User: My target is ThiS, a bacterial thiamine biosynthesis protein, and my binder is an antibody Fv.

Target: MVRINGQDCEKTGISVSDYLEQENYNVKHIVVEYNLEIIPKERYAQTILKDGDEVEIVSFMGGGSK

Starting design: VH: QVQLVQSGAEVKKPGASVKVSCKASGYNIAELVLNWVRQATGQGLEWMGWMDPGEGVAGYAQKFQGRVTMTRNTSISTAYMELSSLRSEDTAVYYCARFQNLPEDEENDDGYVWGQGTTVTVSS VL: QSVLTQPPSVSAAPGQKVTISCSGSSSNIGASYVYWYQQLPGTAPKLLIYSNNKRASGIPDRFSGSKSGTSATLGITGLQTGDEADYYCGTKDRKQIGAVVFGGGTKLTVL

Modelled complex:
Amino acid sequence: MVRINGQDCEKTGISVSDYLEQENYNVKHIVVEYNLEIIPKERYAQTILKDGDEVEIVSFMGGGSK
Amino acid sequence: QVQLVQSGAEVKKPGASVKVSCKASGYNIAELVLNWVRQATGQGLEWMGWMDPGEGVAGYAQKFQGRVTMTRNTSISTAYMELSSLRSEDTAVYYCARFQNLPEDEENDDGYVWGQGTTVTVSS
Amino acid sequence: QSVLTQPPSVSAAPGQKVTISCSGSSSNIGASYVYWYQQLPGTAPKLLIYSNNKRASGIPDRFSGSKSGTSATLGITGLQTGDEADYYCGTKDRKQIGAVVFGGGTKLTVL
């Protein structure tokens, strides 16, 4: 099981990118914390969800872009 | 080896802005969040914020909200921190730093690196 | 005031040992990994300990870290005069995503 936003899910084996697409997140307005560390968008496709992983996906207002 | 190399020292007047650059080598800067920290002379470390280089999203410490902007240009592997409305209390050494490795790199510590620091002096 | 509490200074003779405490809360040390940094005068901080108790590359085994509850400890044995520095603990603060908090720093004097 993977815990995502406090909920246990049967999502092992897919990437963070796959999960975000599956759940219709707009990646431009989110931040992903994977096992207590923020991961940038460039790492979403290669971050594979494993049993015992903990993920927080939070909408975040960009303060420094542009 | 991962390295963060910052721009040179700055002298500014109160009310001005300063923009410090941080050039990364040894990794793709889009892969990890960069942090900015400052340290006034004889004082402790003060976190200013983080920036995700992929989308240019940043989170700022409340103290600096409204005065700080963190940006990047990934094509030249460079991050920037701009602090506006400078006052004498902003005199400090400003650092860029990485505070994490990715999970696949957790047995390797070369991703916990600080830039050499940029001294910013604000005086009238 | 720093979010994490460290003693302002500690001292001991060469060859002795010291511990440096770092006190926080459930939202920072209690929820996140602790890092320790050494800062020699005029230089950038240098990583000593990451992930609570792992030594950074090139750091001798006389440096150690531990964490219990909402507190962390840096241990230094076999003190040398070259260990005189400021030492900072740091961690994530779960009250704001990505936020980092530091201790106020501890000046180590080797007498």

What is the site like?

Advisor: It spans strands, loops and a short helix, mixing hydrophobic Val31, Leu36, Ile38, Val58 and Phe60 with charged Glu33, Glu37 and Arg43. All structures and binding outcomes here are computed, not measured. Binder residues carry H: or L: for heavy or light chain, target residues have no prefix, and numbering is sequential along each chain.

User: The first trial changes H:alanine 30 to threonine and H:aspartate 52 to alanine. Is that at least as good as the start?

Advisor: The start has no reliable placement on the target, so these residues' contacts are unknown. The variant is predicted to match it. It also fails to settle, and the start remains the parent sequence.

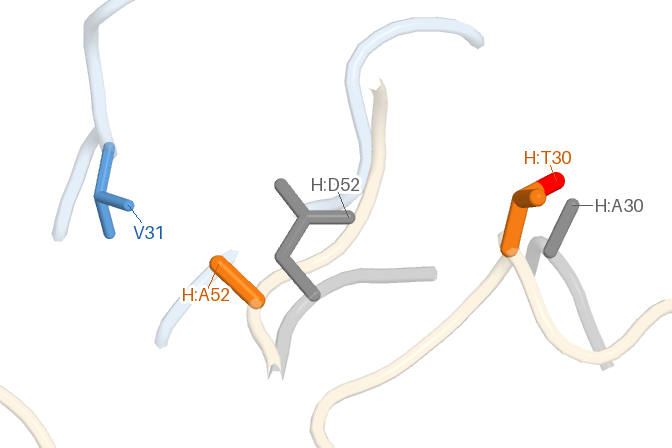
H:alanine 30 to threonine and H:aspartate 52 to alanine, overlaid near Val31, with old side chains gray, new ones orange and target residues blue. The close-ups each come from a single predicted structure, whose polar contacts are dashed; the description keeps to bonds found in a majority of the models.

User: Is L:arginine 94 to tyrosine likely to harm binding?

Advisor: This CDR-L3 arginine has no assignable partners. Yes, the change is likely harmful. With neither design reliably docked, contacts cannot explain why.

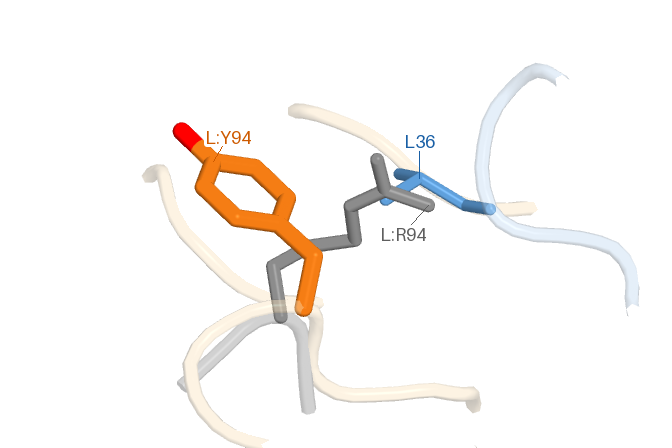
L:arginine 94 to tyrosine, overlaid near Leu36.

User: What follows from changing H:leucine 102 to proline and L:lysine 92 to histidine?

Advisor: Neither old residue has defined contacts. Predicted binding becomes stronger, and both changes enter the parent sequence. A binding mode emerges, with L:His92 against Leu36 and Glu37, and H:Pro102 grazing Arg43. Proline may stiffen CDR-H3 while histidine supplies a packing surface, but this trial cannot separate them.

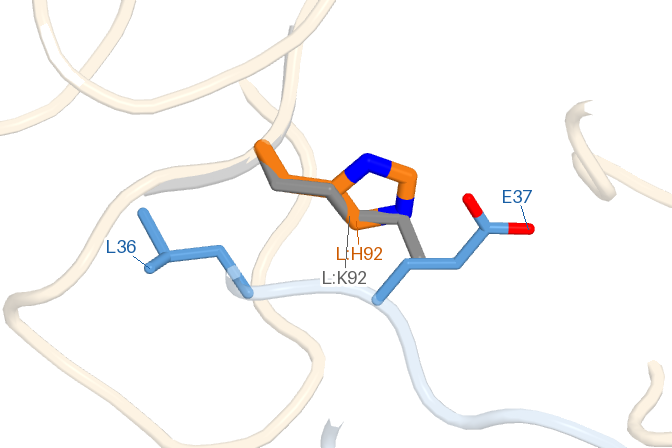
L:lysine 92 to histidine, overlaid near Leu36 and Glu37.

User: Does L:glycine 98 to asparagine at least equal that new parent sequence?

Advisor: The glycine makes a backbone hydrogen bond to Glu33. No, the variant is predicted to fall far short. It no longer docks reliably, perhaps because CDR-L3 needs glycine's small size or unusual backbone angles here.

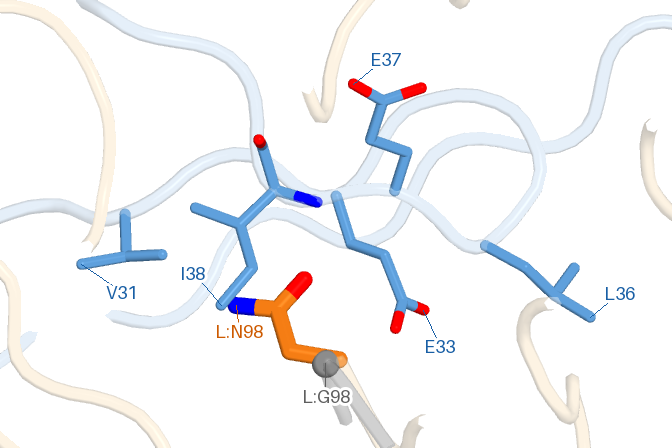
L:glycine 98 to asparagine, overlaid on the earlier pose near Val31, Glu33 and Ile38.

User: Is L:isoleucine 97 to leucine likely to hurt?

Advisor: The isoleucine rests against Glu33, Ile38, Glu56 and Val58. No, the change is likely beneficial, and it is kept. Leucine retains all but Glu56, while H:Pro103 gains contact with Gln46. Moving the side-chain branch away from the backbone may let the binder seat better.

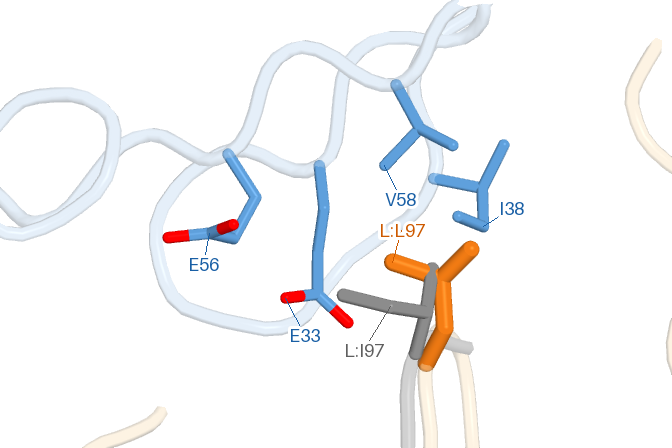
L:isoleucine 97 to leucine, with Glu33, Ile38, Glu56 and Val58.

User: What does H:aspartate 52 to leucine do?

Advisor: This CDR-H2 aspartate only brushes Val31. Predicted binding becomes much stronger, so leucine joins the parent sequence. It nestles against Val31 and Ile38, probably covering a hydrophobic patch that suits a carboxylate poorly. The earlier alanine offered less surface, in an undocked background. Elsewhere, H:Arg98 moves away from the like-charged Arg43, H:Glu55 leaves Lys28, and L:Leu97 leaves Ile38.

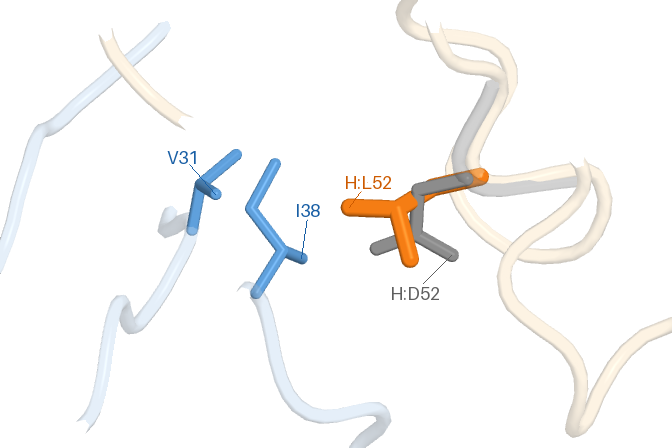
H:aspartate 52 to leucine, with Val31 and Ile38.

User: I need something as good as the parent sequence. Does H:glutamate 104 to proline clear that bar?

Advisor: The glutamate lies against Lys50. Yes, the variant is predicted to match, though it is not adopted. Proline meets Tyr34 and Thr47 instead, and H:Arg98 again nears Arg43, so gains and losses may cancel.

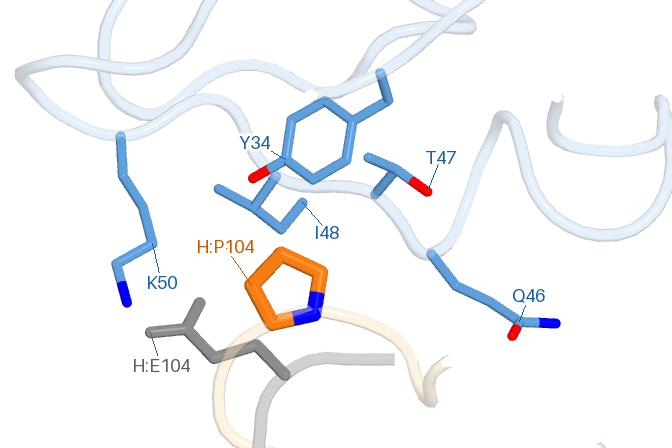
H:glutamate 104 to proline, with Tyr34, Thr47 and Lys50.

User: Would H:asparagine 101 to glutamate plus H:proline 103 to leucine be harmful?

Advisor: The asparagine makes backbone hydrogen bonds to Glu37 and Arg43, and the proline touches Arg43 and Gln46. No, the pair is likely neutral, and is not kept. Those contacts persist, plausibly because backbone bonds tolerate different side chains, although H:Gln100 loses its hydrogen bond to Glu37.

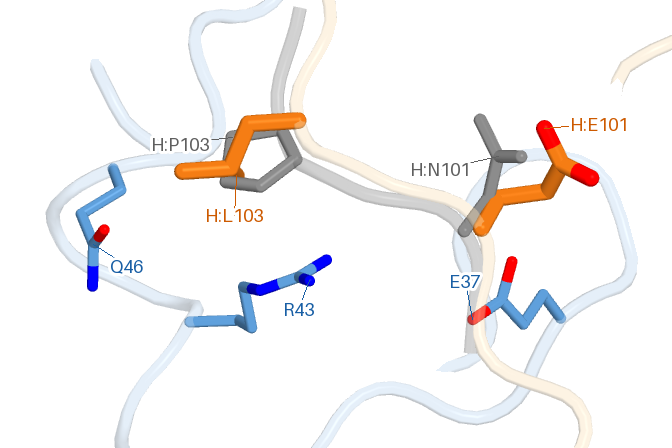
H:asparagine 101 to glutamate and H:proline 103 to leucine, with Glu37, Arg43 and Gln46.

User: What is the effect of H:proline 103 to leucine alone?

Advisor: Again the proline starts against Arg43 and Gln46. Predicted binding is essentially unchanged, and the parent sequence stays. Leucine keeps both partners and L:Leu97 regains Ile38, so the proline ring seems dispensable here.

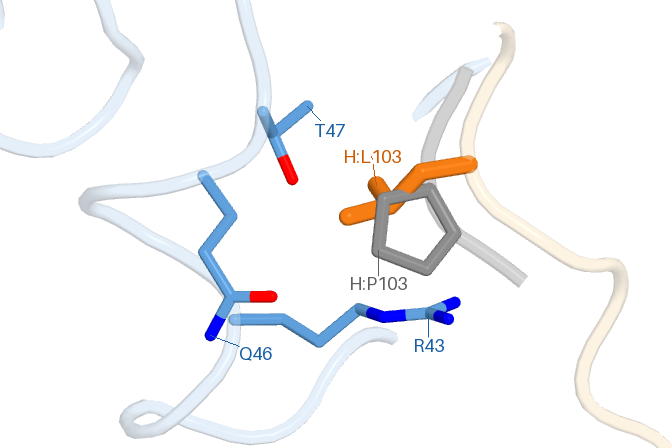
H:proline 103 to leucine, with Arg43, Gln46 and Thr47.

User: Does H:tryptophan 50 to methionine keep pace with the parent sequence?

Advisor: The tryptophan covers Val31 and Ile38. No, predicted binding falls far short. The binder loses its defined placement, suggesting that a thin, flexible chain cannot replace the broad ring on this patch.

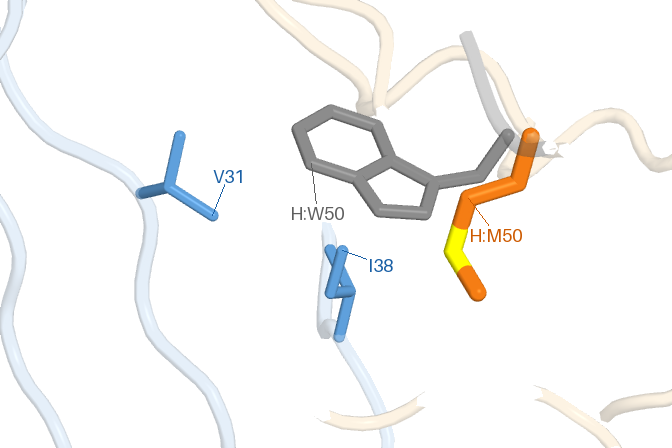
H:tryptophan 50 to methionine, overlaid on the earlier pose near Val31 and Ile38.

User: Is H:valine 57 to alanine likely to be damaging?

Advisor: The valine leans on Phe60. No, the change is likely neutral, and valine stays. Alanine still reaches Phe60, so a small side chain appears sufficient.

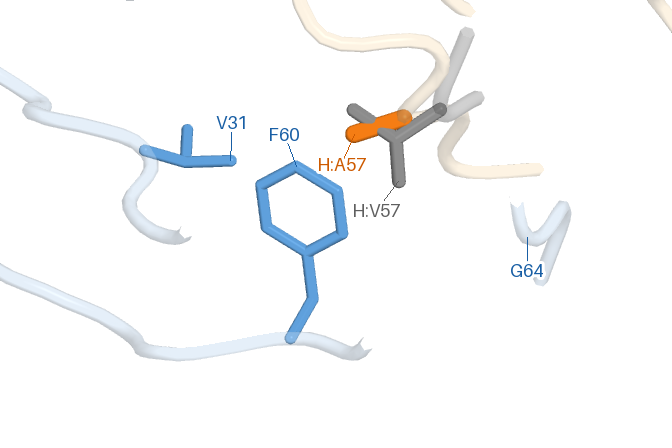
H:valine 57 to alanine, with Val31, Phe60 and Gly64.

User: What happens with H:asparagine 101 to glutamate and H:aspartate 110 to glutamate?

Advisor: The asparagine has its backbone bonds to Glu37 and Arg43, while the aspartate has no lasting target contact. Predicted binding becomes weaker. The backbone bonds survive, H:Glu110 finds no partner, H:Val33 gains Ile39, and H:Gln100 loses its bond to Glu37. That loss also occurs in the neutral pair containing H:Glu101, so the contacts leave the decline unexplained.

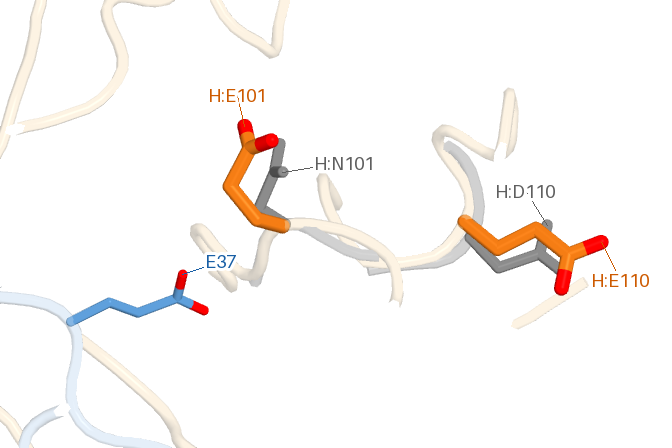
H:asparagine 101 to glutamate and H:aspartate 110 to glutamate, with Glu37.

User: Does H:proline 102 to glutamate measure up to the parent sequence?

Advisor: The proline only skims Arg43. No, the variant is predicted to be much worse. Glutamate hardly reaches Gln46, H:Gln100 and H:Asn101 lose their bonds to Glu37, and H:Glu104 leaves Lys50. Added packing on Pro40 and Ile38 elsewhere does not compensate. Proline probably holds its neighbours in position.

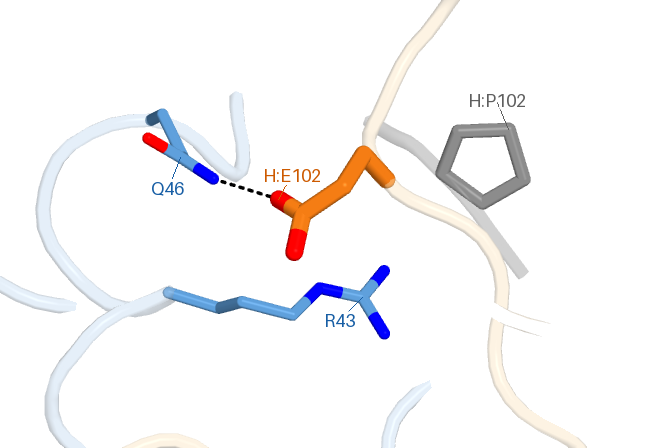
H:proline 102 to glutamate, with Arg43 and Gln46.

User: Is harm likely from H:proline 103 to leucine with H:glutamate 107 to aspartate?

Advisor: The proline contacts Arg43 and Gln46, and the glutamate has no steady partner. No, this is likely neutral, and neither change is kept. Leucine adds Thr47, H:Asp107 stays free, H:Leu52 reaches Pro40, and H:Glu106 forms a salt bridge with Arg43. Extra contacts need not improve a prediction.

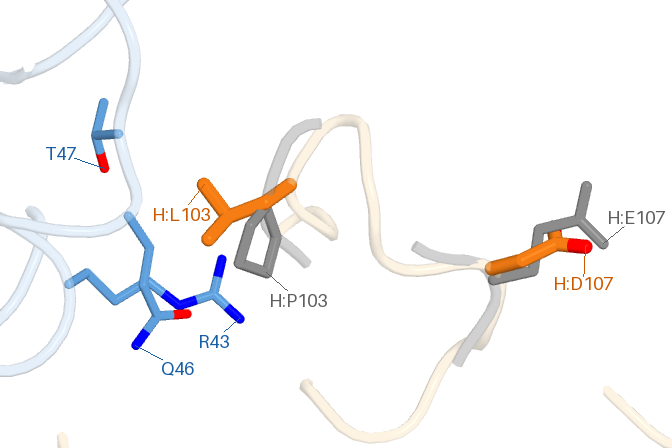
H:proline 103 to leucine and H:glutamate 107 to aspartate, with Arg43, Gln46 and Thr47.

User: What comes of reverting H:proline 102 to leucine?

Advisor: The proline has just its light touch on Arg43. Predicted binding becomes much weaker. Leucine makes no stable contact, H:Gln100 loses its bond to Glu37, and H:Glu104 leaves Lys50, although CDR-H2 gains contacts with Pro40 and Lys41. Charged and hydrophobic replacements both suffer, which points to proline's backbone constraint.

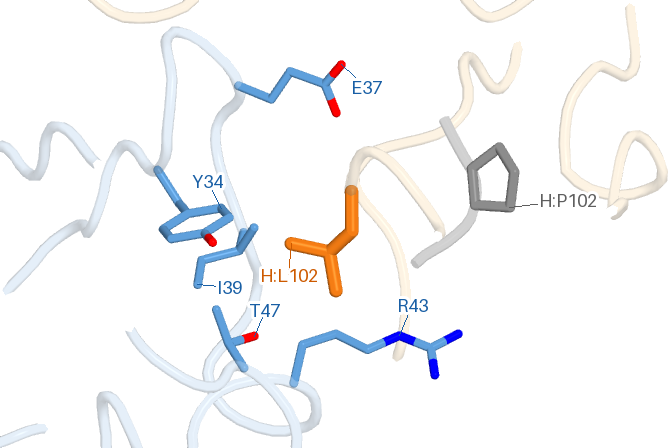
H:proline 102 to leucine, overlaid near Tyr34, Glu37 and Arg43.

User: Is reverting L:histidine 92 to lysine at least as good as the parent sequence?

Advisor: The histidine sits against Leu36 and Glu37. No, the prediction is far worse. Lysine scarcely meets either, and the binder shifts, parting H:Val33 from Pro40 and H:Leu52 from Val31 as CDR-H2 moves toward Pro40, Lys41 and Glu42. A compact ring seems to matter more than a positive charge near Glu37.

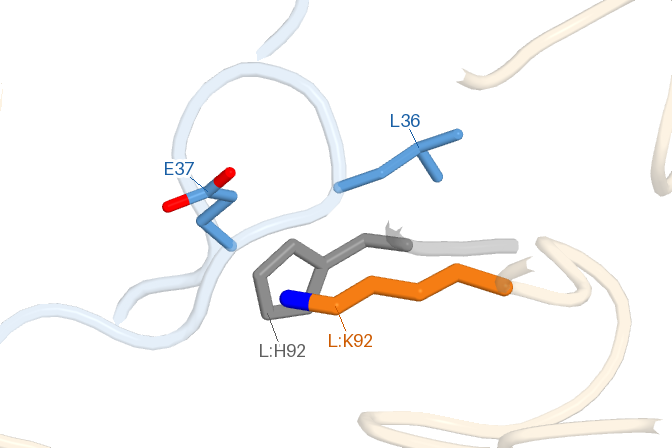
L:histidine 92 to lysine, with Leu36 and Glu37.

User: Which design is best overall?

Advisor: It combines H:aspartate 52 to leucine, H:leucine 102 to proline, L:lysine 92 to histidine and L:isoleucine 97 to leucine. Its predicted binding is far better than the start's, with moderate confidence in the interface.

Final design: VH: QVQLVQSGAEVKKPGASVKVSCKASGYNIAELVLNWVRQATGQGLEWMGWMLPGEGVAGYAQKFQGRVTMTRNTSISTAYMELSSLRSEDTAVYYCARFQNPPEDEENDDGYVWGQGTTVTVSS VL: QSVLTQPPSVSAAPGQKVTISCSGSSSNIGASYVYWYQQLPGTAPKLLIYSNNKRASGIPDRFSGSKSGTSATLGITGLQTGDEADYYCGTHDRKQLGAVVFGGGTKLTVL

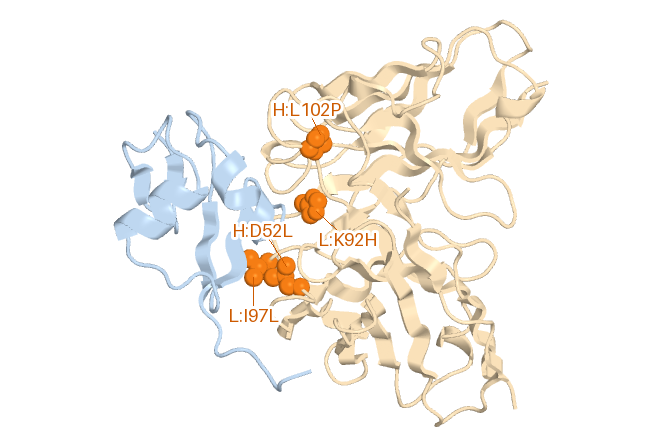
The final complex, with the target pale blue, the binder pale orange and changed side chains as orange spheres.

User: What does this target want from a binder?

Advisor: The predictions favor substantial hydrophobic cover for Val31 and Ile38, from H:Trp50 and H:Leu52. In CDR-L3 they favor the L:His92 ring against Leu36 and Glu37, L:Leu97 against Glu33 and Val58, and L:Gly98 bonding to Glu33. They also favor keeping L:Arg94, which forms a salt bridge with Glu54 in the final model. In CDR-H3 they favor H:Pro102, apparently to align H:Gln100 and H:Asn101 with Glu37.

H:Val57, H:Pro103 and H:Glu104 tolerate the replacements tried. The predictions argue against aspartate on the hydrophobic patch, flexible chains in place of the H:Trp50 or L:His92 rings, added bulk at L:Gly98, and loosening the backbone at H:Pro102.